The target is a tetratricopeptide repeat protein from an Actinomycetes bacterium.

Target sequence: MNAAEQRELAVSTFNRVWELLDLPERTPEEIDEMTHAAHVSCYVWSKIGGPANVARGEWQCARVYAILGRAEPALWHAQRCLELTEAGGDGFEDWDLPGAHQALAHAHVAAGNLNEARAWAALAREELEGVEDPEDREVIARQVEELGLEP

Starting binder sequence: SEEEKEMKKLEKSLATMVRVAELKKELGDTPEEILQKILNALGYQPGLTEKMKEKIIDVFKKFFKENFGIEDSSNIEKSLNELFAELDALEAQ

Predicted complex (target, then binder):
Amino acid sequence: MNAAEQRELAVSTFNRVWELLDLPERTPEEIDEMTHAAHVSCYVWSKIGGPANVARGEWQCARVYAILGRAEPALWHAQRCLELTEAGGDGFEDWDLPGAHQALAHAHVAAGNLNEARAWAALAREELEGVEDPEDREVIARQVEELGLEP
Amino acid sequence: SEEEKEMKKLEKSLATMVRVAELKKELGDTPEEILQKILNALGYQPGLTEKMKEKIIDVFKKFFKENFGIEDSSNIEKSLNELFAELDALEAQ
Repeated sequence: MNAAEQRELAVSTFNRVWELLDLPERTPEEIDEMTHAAHVSCYVWSKIGGPANVARGEWQCARVYAILGRAEPALWHAQRCLELTEAGGDGFEDWDLPGAHQALAHAHVAAGNLNEARAWAALAREELEGVEDPEDREVIARQVEELGLEP
Repeated sequence: SEEEKEMKKLEKSLATMVRVAELKKELGDTPEEILQKILNALGYQPGLTEKMKEKIIDVFKKFFKENFGIEDSSNIEKSLNELFAELDALEAQ
């Protein structure tokens, strides 16, 4: 598989997971596809992409597991997303950091760690004020508010 | 200059790591747990110059002193220098 085909695979699996996450309910087959596709995307990015690509792959893995209620892997992937984002590098945008904090908040909700979840969500809200693009801001703000955590 | 630009990126990254470390402290993480998370994040830093390494050491020595009262920074410095040596070895490959 050449580099262009690998990039297409990484992008298409990422987009497919996004579609599956938007479903109101998922069949067992859709859950299986969503989980595998998130890992395929993240793995391929780890081979051909930059640090921002990998961090966003980890973000998506964390979100998949958090939505499924699988707390341990959600925390693991969210923490990796945060560590990559903290280190920075090529390709990171102003929304990546609050996105990583939202993923960690969501993983803590799945773990039942509500004090931690509130703390990470509050930090994400604070950082969203610095996100220039209103569409980027709205996506992450909605994800934070969907956690149902009090300010 | 290119060197000044890279130092500014590092300073922003370090400020973020400190902010996260402060939150982890307030959530009850131990200094050892916080140090390990800092080392994990720093493990993704490419191409650290000696000036950058000095800055990293200074920032985190200050953090642990101010937040945990750790006056003997020898363990912190050892951990950071071991990481820097590991990163240098990987770049040489």

All structures and effects described here were computed, and none was measured by experiment.

When L23->V + A41->I was modeled, the complex with the target was stabilized. In the binder's second helix, A41 had rested against target E83 and E86, and the larger isoleucine reached A87 as well. In the first helix, L23 had touched target A119, W120 and L123, whereas valine kept only W120. Binder V20 also lost its contact with target L82, and binder N40 lost its packing and hydrogen bond with target E83. Fuller nonpolar packing at position 41 may have outweighed these losses, although neither mutation was tested alone. This mutant became the parent sequence.

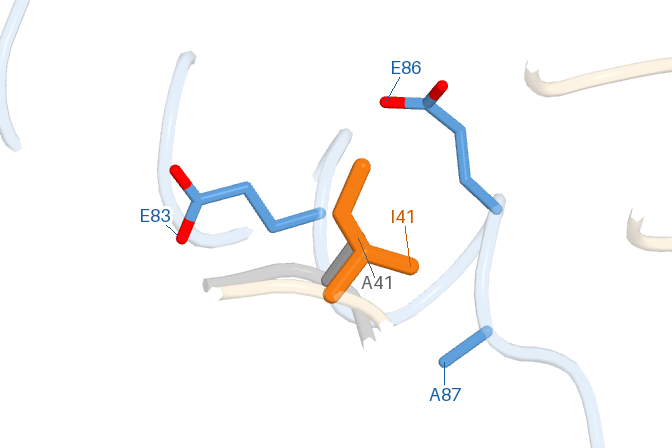
Binder mutation A41->I beside target E83, E86 and A87, with the old side chain in gray, the new one in orange and the target's residues in blue. Each close-up shows one of several predicted models, with close polar atoms joined by dashes; the description keeps to bonds found in a majority of the models.

The K24->R mutant was predicted to bind the target better, and it was kept. Both lysine and arginine lay against target W120 from the first helix, so the contacts alone did not explain the gain. Arginine's flat, charged guanidinium group often sits well on an aromatic ring, which may have made the same contact more favorable.

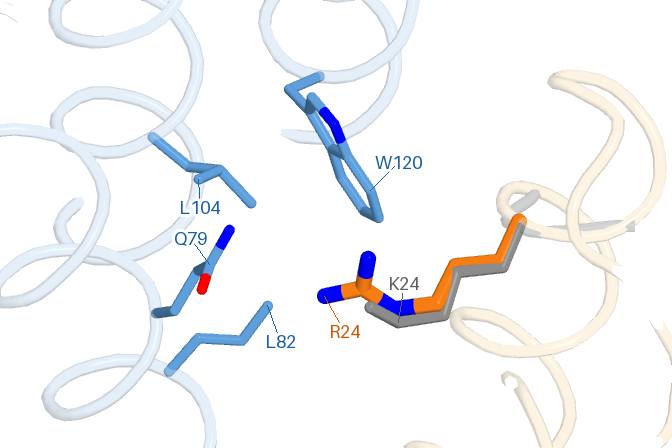
Binder mutation K24->R with target Q79, L82, L104 and W120.

For K37->R + Q45->I, predicted affinity was higher than for the parent sequence. K37, in the second helix, had no consistent partner in the parent, while arginine settled against target Q79. In the loop after that helix, Q45 had packed on target A87 and hydrogen-bonded to its backbone. Isoleucine gave up the bond but kept the packing, a reasonable match for alanine's methyl group. Either change could have supplied the gain, and both were carried forward.

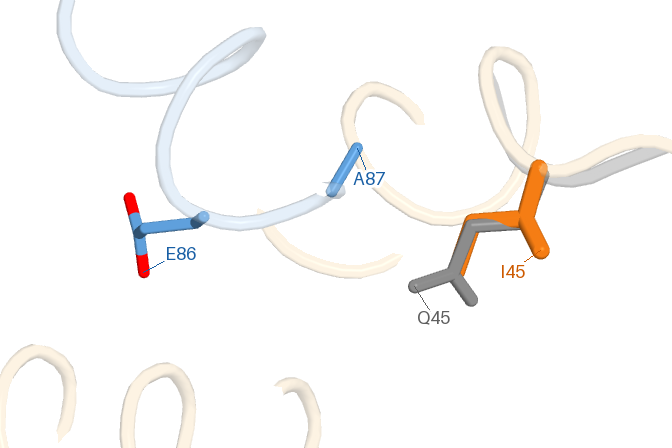
Binder mutation Q45->I near target E86 and A87.

R19->E + V23->L was likely a large setback. In the parent's first helix, R19 lay along target L123 and formed a salt bridge with E126, while V23 touched target W120. The mutant could not be placed reliably on the target. Leucine at position 23 had been accommodated in the starting design, so suspicion fell mainly on the charge reversal, which would set a glutamate opposite target E126. The parent sequence was retained.

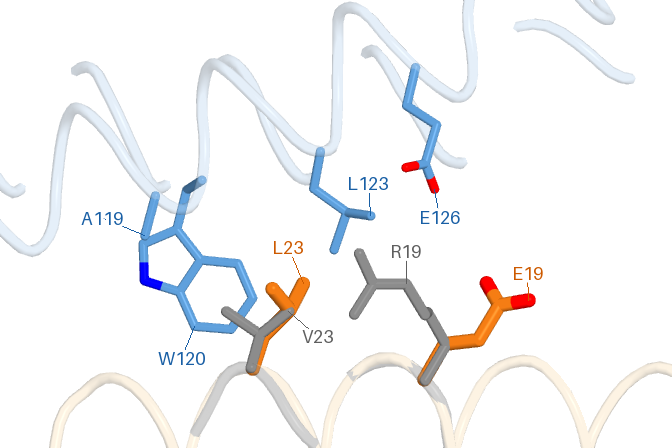
Binder mutations V23->L + R19->E, overlaid on the parent's pose, with target A119, W120, L123 and E126.

Modeling V20->Y + L27->F strongly destabilized the complex, and the pair was discarded. Binder V20 had fitted against target E86 and W120, and L27, further along the first helix, against target E116, A119 and W120. With both replaced by aromatic residues, no dependable binding arrangement emerged. One or both rings may have been too bulky for the space around the target's tryptophan.

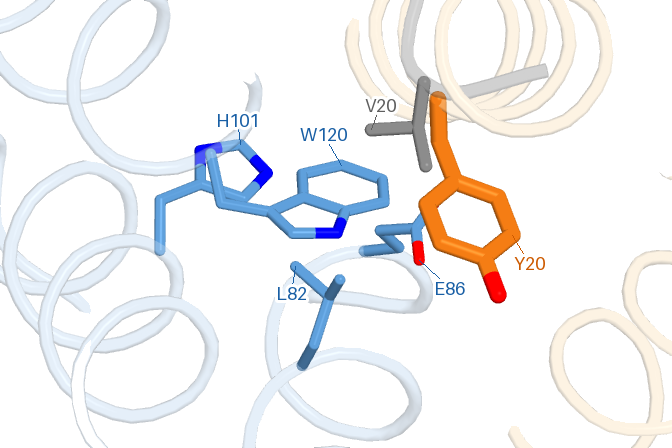
Binder mutation V20->Y, overlaid on the parent's pose, among target L82, E86, H101 and W120.

The S13->P + R37->D mutant was dropped, with far weaker predicted binding. S13 had hydrogen-bonded from the first helix to the backbone of target E86, and R37 had rested on target Q79. The mutant's position on the target was too uncertain to assign new contacts. Proline lacks serine's hydroxyl and tends to disrupt helices, while aspartate is short and would bring negative charge near target E83. Either could have accounted for the loss.

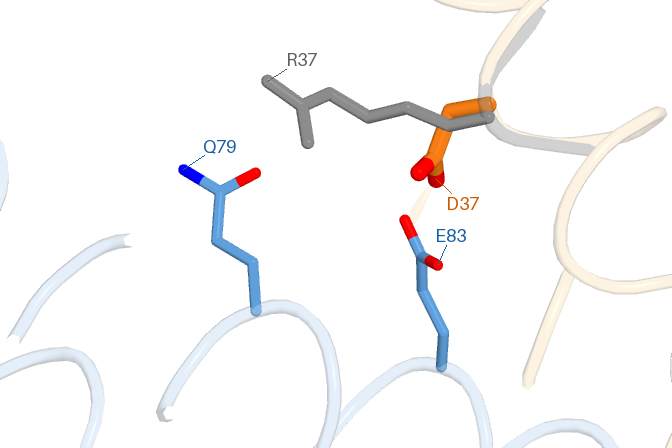
Binder mutation R37->D, overlaid on the parent's pose, near target Q79 and E83.

With R19->I + R24->Y, computed affinity was lower than the parent's. Isoleucine preserved the contact with target L123 but could not form the salt bridge to E126. Tyrosine at position 24 stayed on target W120 and added a hydrogen bond to Q79, and binder Y44 gained one to target R80. The new bonds apparently did not compensate for removing the two arginines, and neither mutation was kept.

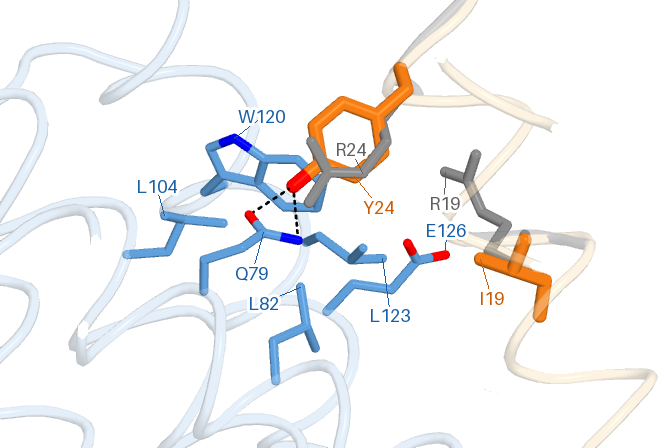
Binder mutations R24->Y + R19->I with target Q79, W120, L123 and E126.

R19->T + Y44->A was likely a setback and was set aside. Threonine also held on to target L123 while losing the salt bridge to E126. In the second helix, Y44 had covered target E83 and L84, whereas alanine only grazed A87. Binder T16 and M17 gained packing on target E86, and V20 on target L82, but this seemed insufficient to replace a charge pair and a broad aromatic surface.

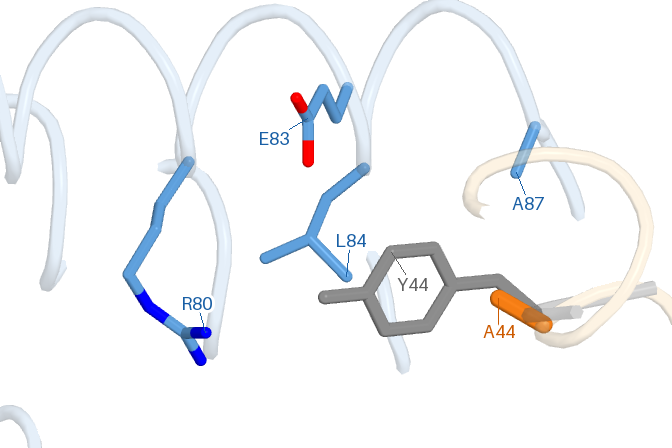
Binder mutation Y44->A near target R80, E83, L84 and A87.

When R19->F + I41->E was modeled, the complex was severely destabilized, so the parent sequence stood. No credible placement was found for this mutant. Phenylalanine could not reproduce the pairing of R19 with target E126. At position 41, where isoleucine had packed on target E83, E86 and A87, glutamate would face two other acidic side chains. Repulsion there was a plausible contributor, though its effect could not be separated from losing the arginine.

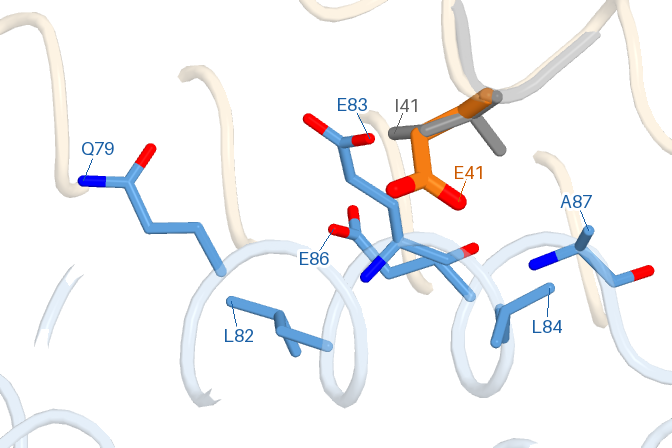
Binder mutation I41->E, overlaid on the parent's pose, facing target E83, E86 and A87.

The S13->T mutant brought no predicted gain or loss and was not adopted. Serine's hydrogen bond to the backbone of target E86 disappeared, and threonine only brushed E86 and A87. Because this mutation was made alone, it suggested that the bond was dispensable, at least with another small polar residue in its place.

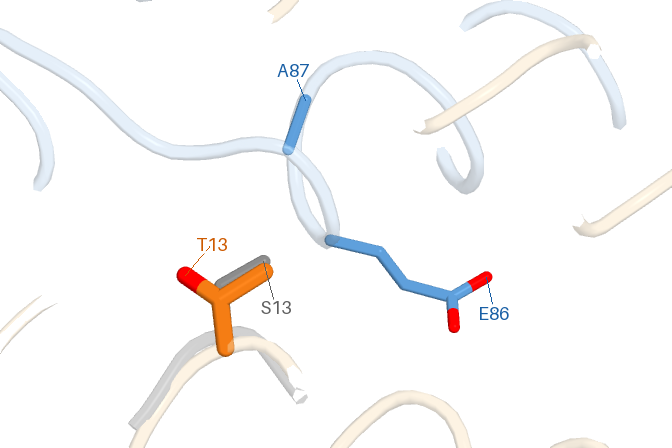
Binder mutation S13->T beside target E86 and A87.

For I41->Y + I45->V, predicted affinity fell far below the parent's, and both were rejected. The binder adopted a different pose, in which Y41 touched target Q79 instead of E83, E86 and A87. Valine in the loop lacked the steady contact that I45 had made with target A87. Tyrosine may have been too large for the original site, and shortening residue 45 may have loosened it further.

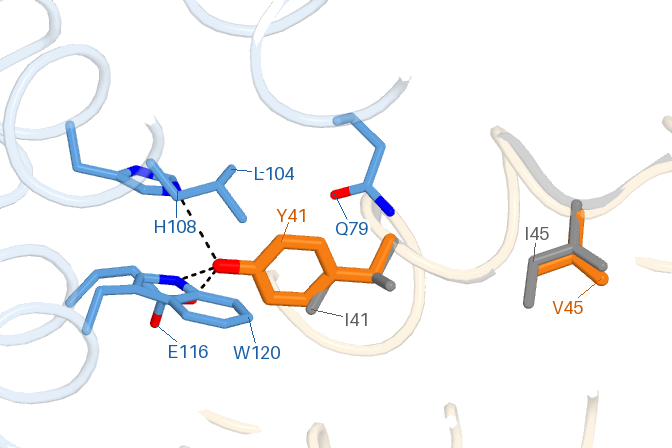
Binder mutations I41->Y + I45->V, with the parent overlaid on the mutant's pose, and target Q79, L104, H108, E116 and W120.

S13->F + R19->H was likely a major step backward and was not kept. The binder again sat differently. Position 13 left the backbone of target E86, and its phenylalanine lay on target A119, W120 and L123. Histidine, shorter than arginine and usually uncharged, found no lasting partner in place of target L123 and E126. The phenylalanine's contacts showed that a mutation can acquire attractive hydrophobic neighbors within an arrangement that is less favorable overall.

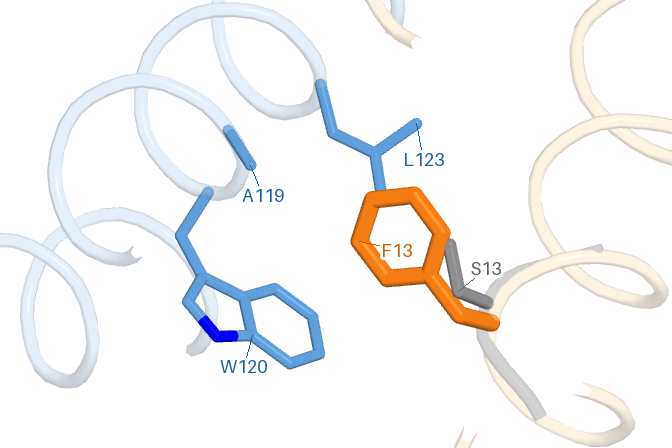
Binder mutation S13->F, with the parent overlaid on the mutant's pose, against target A119, W120 and L123.

Modeling M17->N + I45->L greatly weakened the complex, leaving the parent sequence in place. M17, in the first helix, had only skimmed target E86, and I45 had packed on target A87. In the mutant's altered pose, neither position made a stable contact. The lost contacts were modest for so large an effect. Asparagine's poorer fit to a helix, or leucine's different branching, might have mattered.

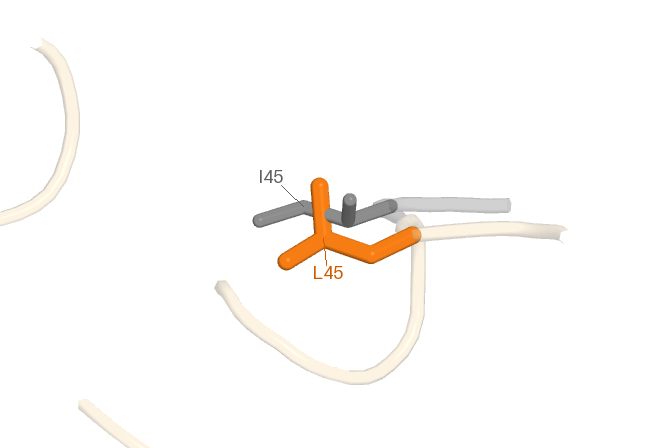
Binder mutation I45->L, with the parent overlaid on the mutant's pose and no target residue near enough to draw.

The T16->I + L27->N mutant was expected to bind about as well as the parent, which was retained. In the first helix, isoleucine touched target L97 just as threonine had. Asparagine at position 27 kept target E116 but lost A119 and W120. Either the leucine's extra packing contributed little, or a more hydrophobic residue against target L97 offset its loss.

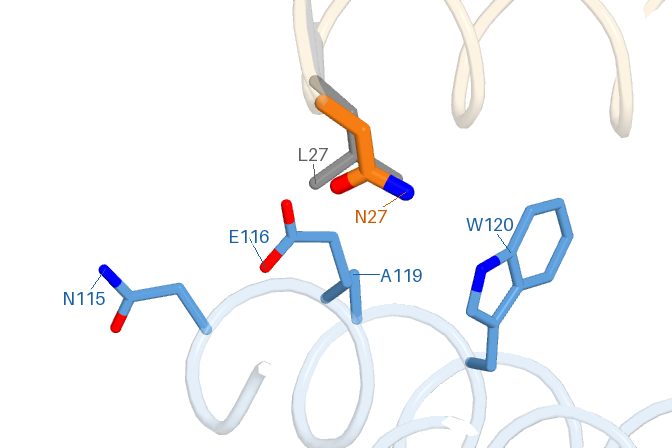
Binder mutation L27->N near target N115, E116, A119 and W120.

With R37->L, predicted affinity was far lower, and the mutation was discarded. Arginine's contact with target Q79 was lost, and the binder moved to a pose in which leucine made only glancing contact with target A122. This single mutation showed that position 37 mattered more than its limited contact suggested. Arginine's reach and positive charge probably suited this polar, acidic stretch of the target.

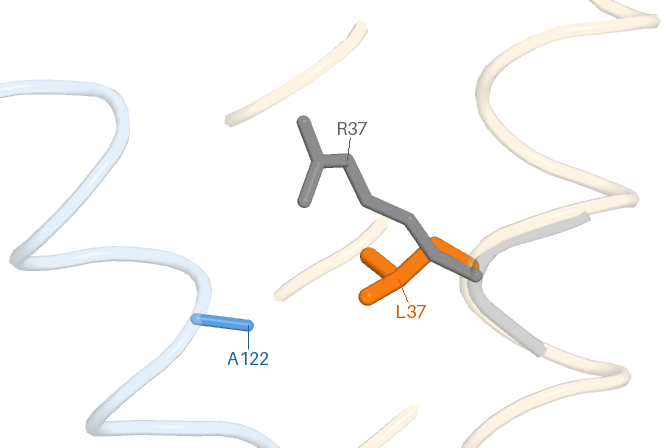
Binder mutation R37->L, with the parent overlaid on the mutant's pose, near target A122.

V20->N + L27->A was likely a wash and was not carried forward. Asparagine kept valine's packing on target E86 and W120 and added hydrogen bonds to E86 and H101. Alanine lost most of the contacts of L27, just grazing target E116. Meanwhile, binder M17 gained packing on target E86, and binder R19 left target L123 and gained a salt bridge to E127. These gains and losses may have canceled, but position 27 had again accepted a smaller residue without a net penalty.

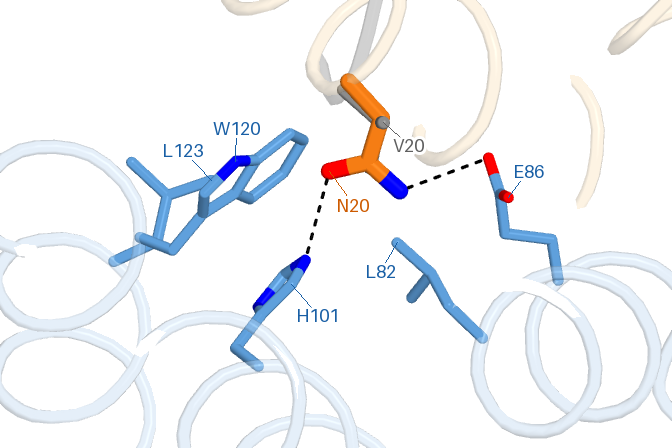
Binder mutation V20->N among target L82, E86, H101, W120 and L123.

The best design carried L23->V + K24->R + K37->R + A41->I + Q45->I. It had a confidently modeled interface and was predicted to bind far better than the starting binder.

Final binder sequence: SEEEKEMKKLEKSLATMVRVAEVRKELGDTPEEILQRILNILGYIPGLTEKMKEKIIDVFKKFFKENFGIEDSSNIEKSLNELFAELDALEAQ

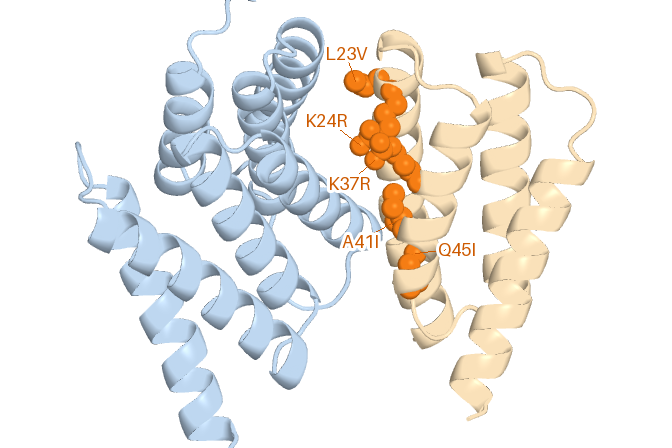
The final complex, with the target in pale blue, the binder in pale orange and the side chains that differ from the start as orange spheres.

Overall, the predictions favored a binder that combined well-placed arginines with moderately sized nonpolar side chains. The clearest evidence supported R24 against target W120 and R37 against target Q79, since both positions were tested alone. R19, paired with target E126, also appeared important: every mutant that replaced it fared worse, although each carried a second mutation. Around target E83, L84, E86 and A87, the favored set was I41, Y44 and I45, and even conservative replacements of I45 occurred only in much poorer mutants. Binder V20, V23 and L27 completed the packing around target W120.

The models were more forgiving elsewhere, accepting serine or threonine at binder position 13 and, within double mutants, isoleucine at 16, asparagine at 20, and asparagine or alanine at 27. They argued against leucine at 37 and, with the uncertainty of paired mutations, against acidic residues at 19, 37 or 41, proline at 13, and bulky aromatic rings at 13, 20, 27 or 41.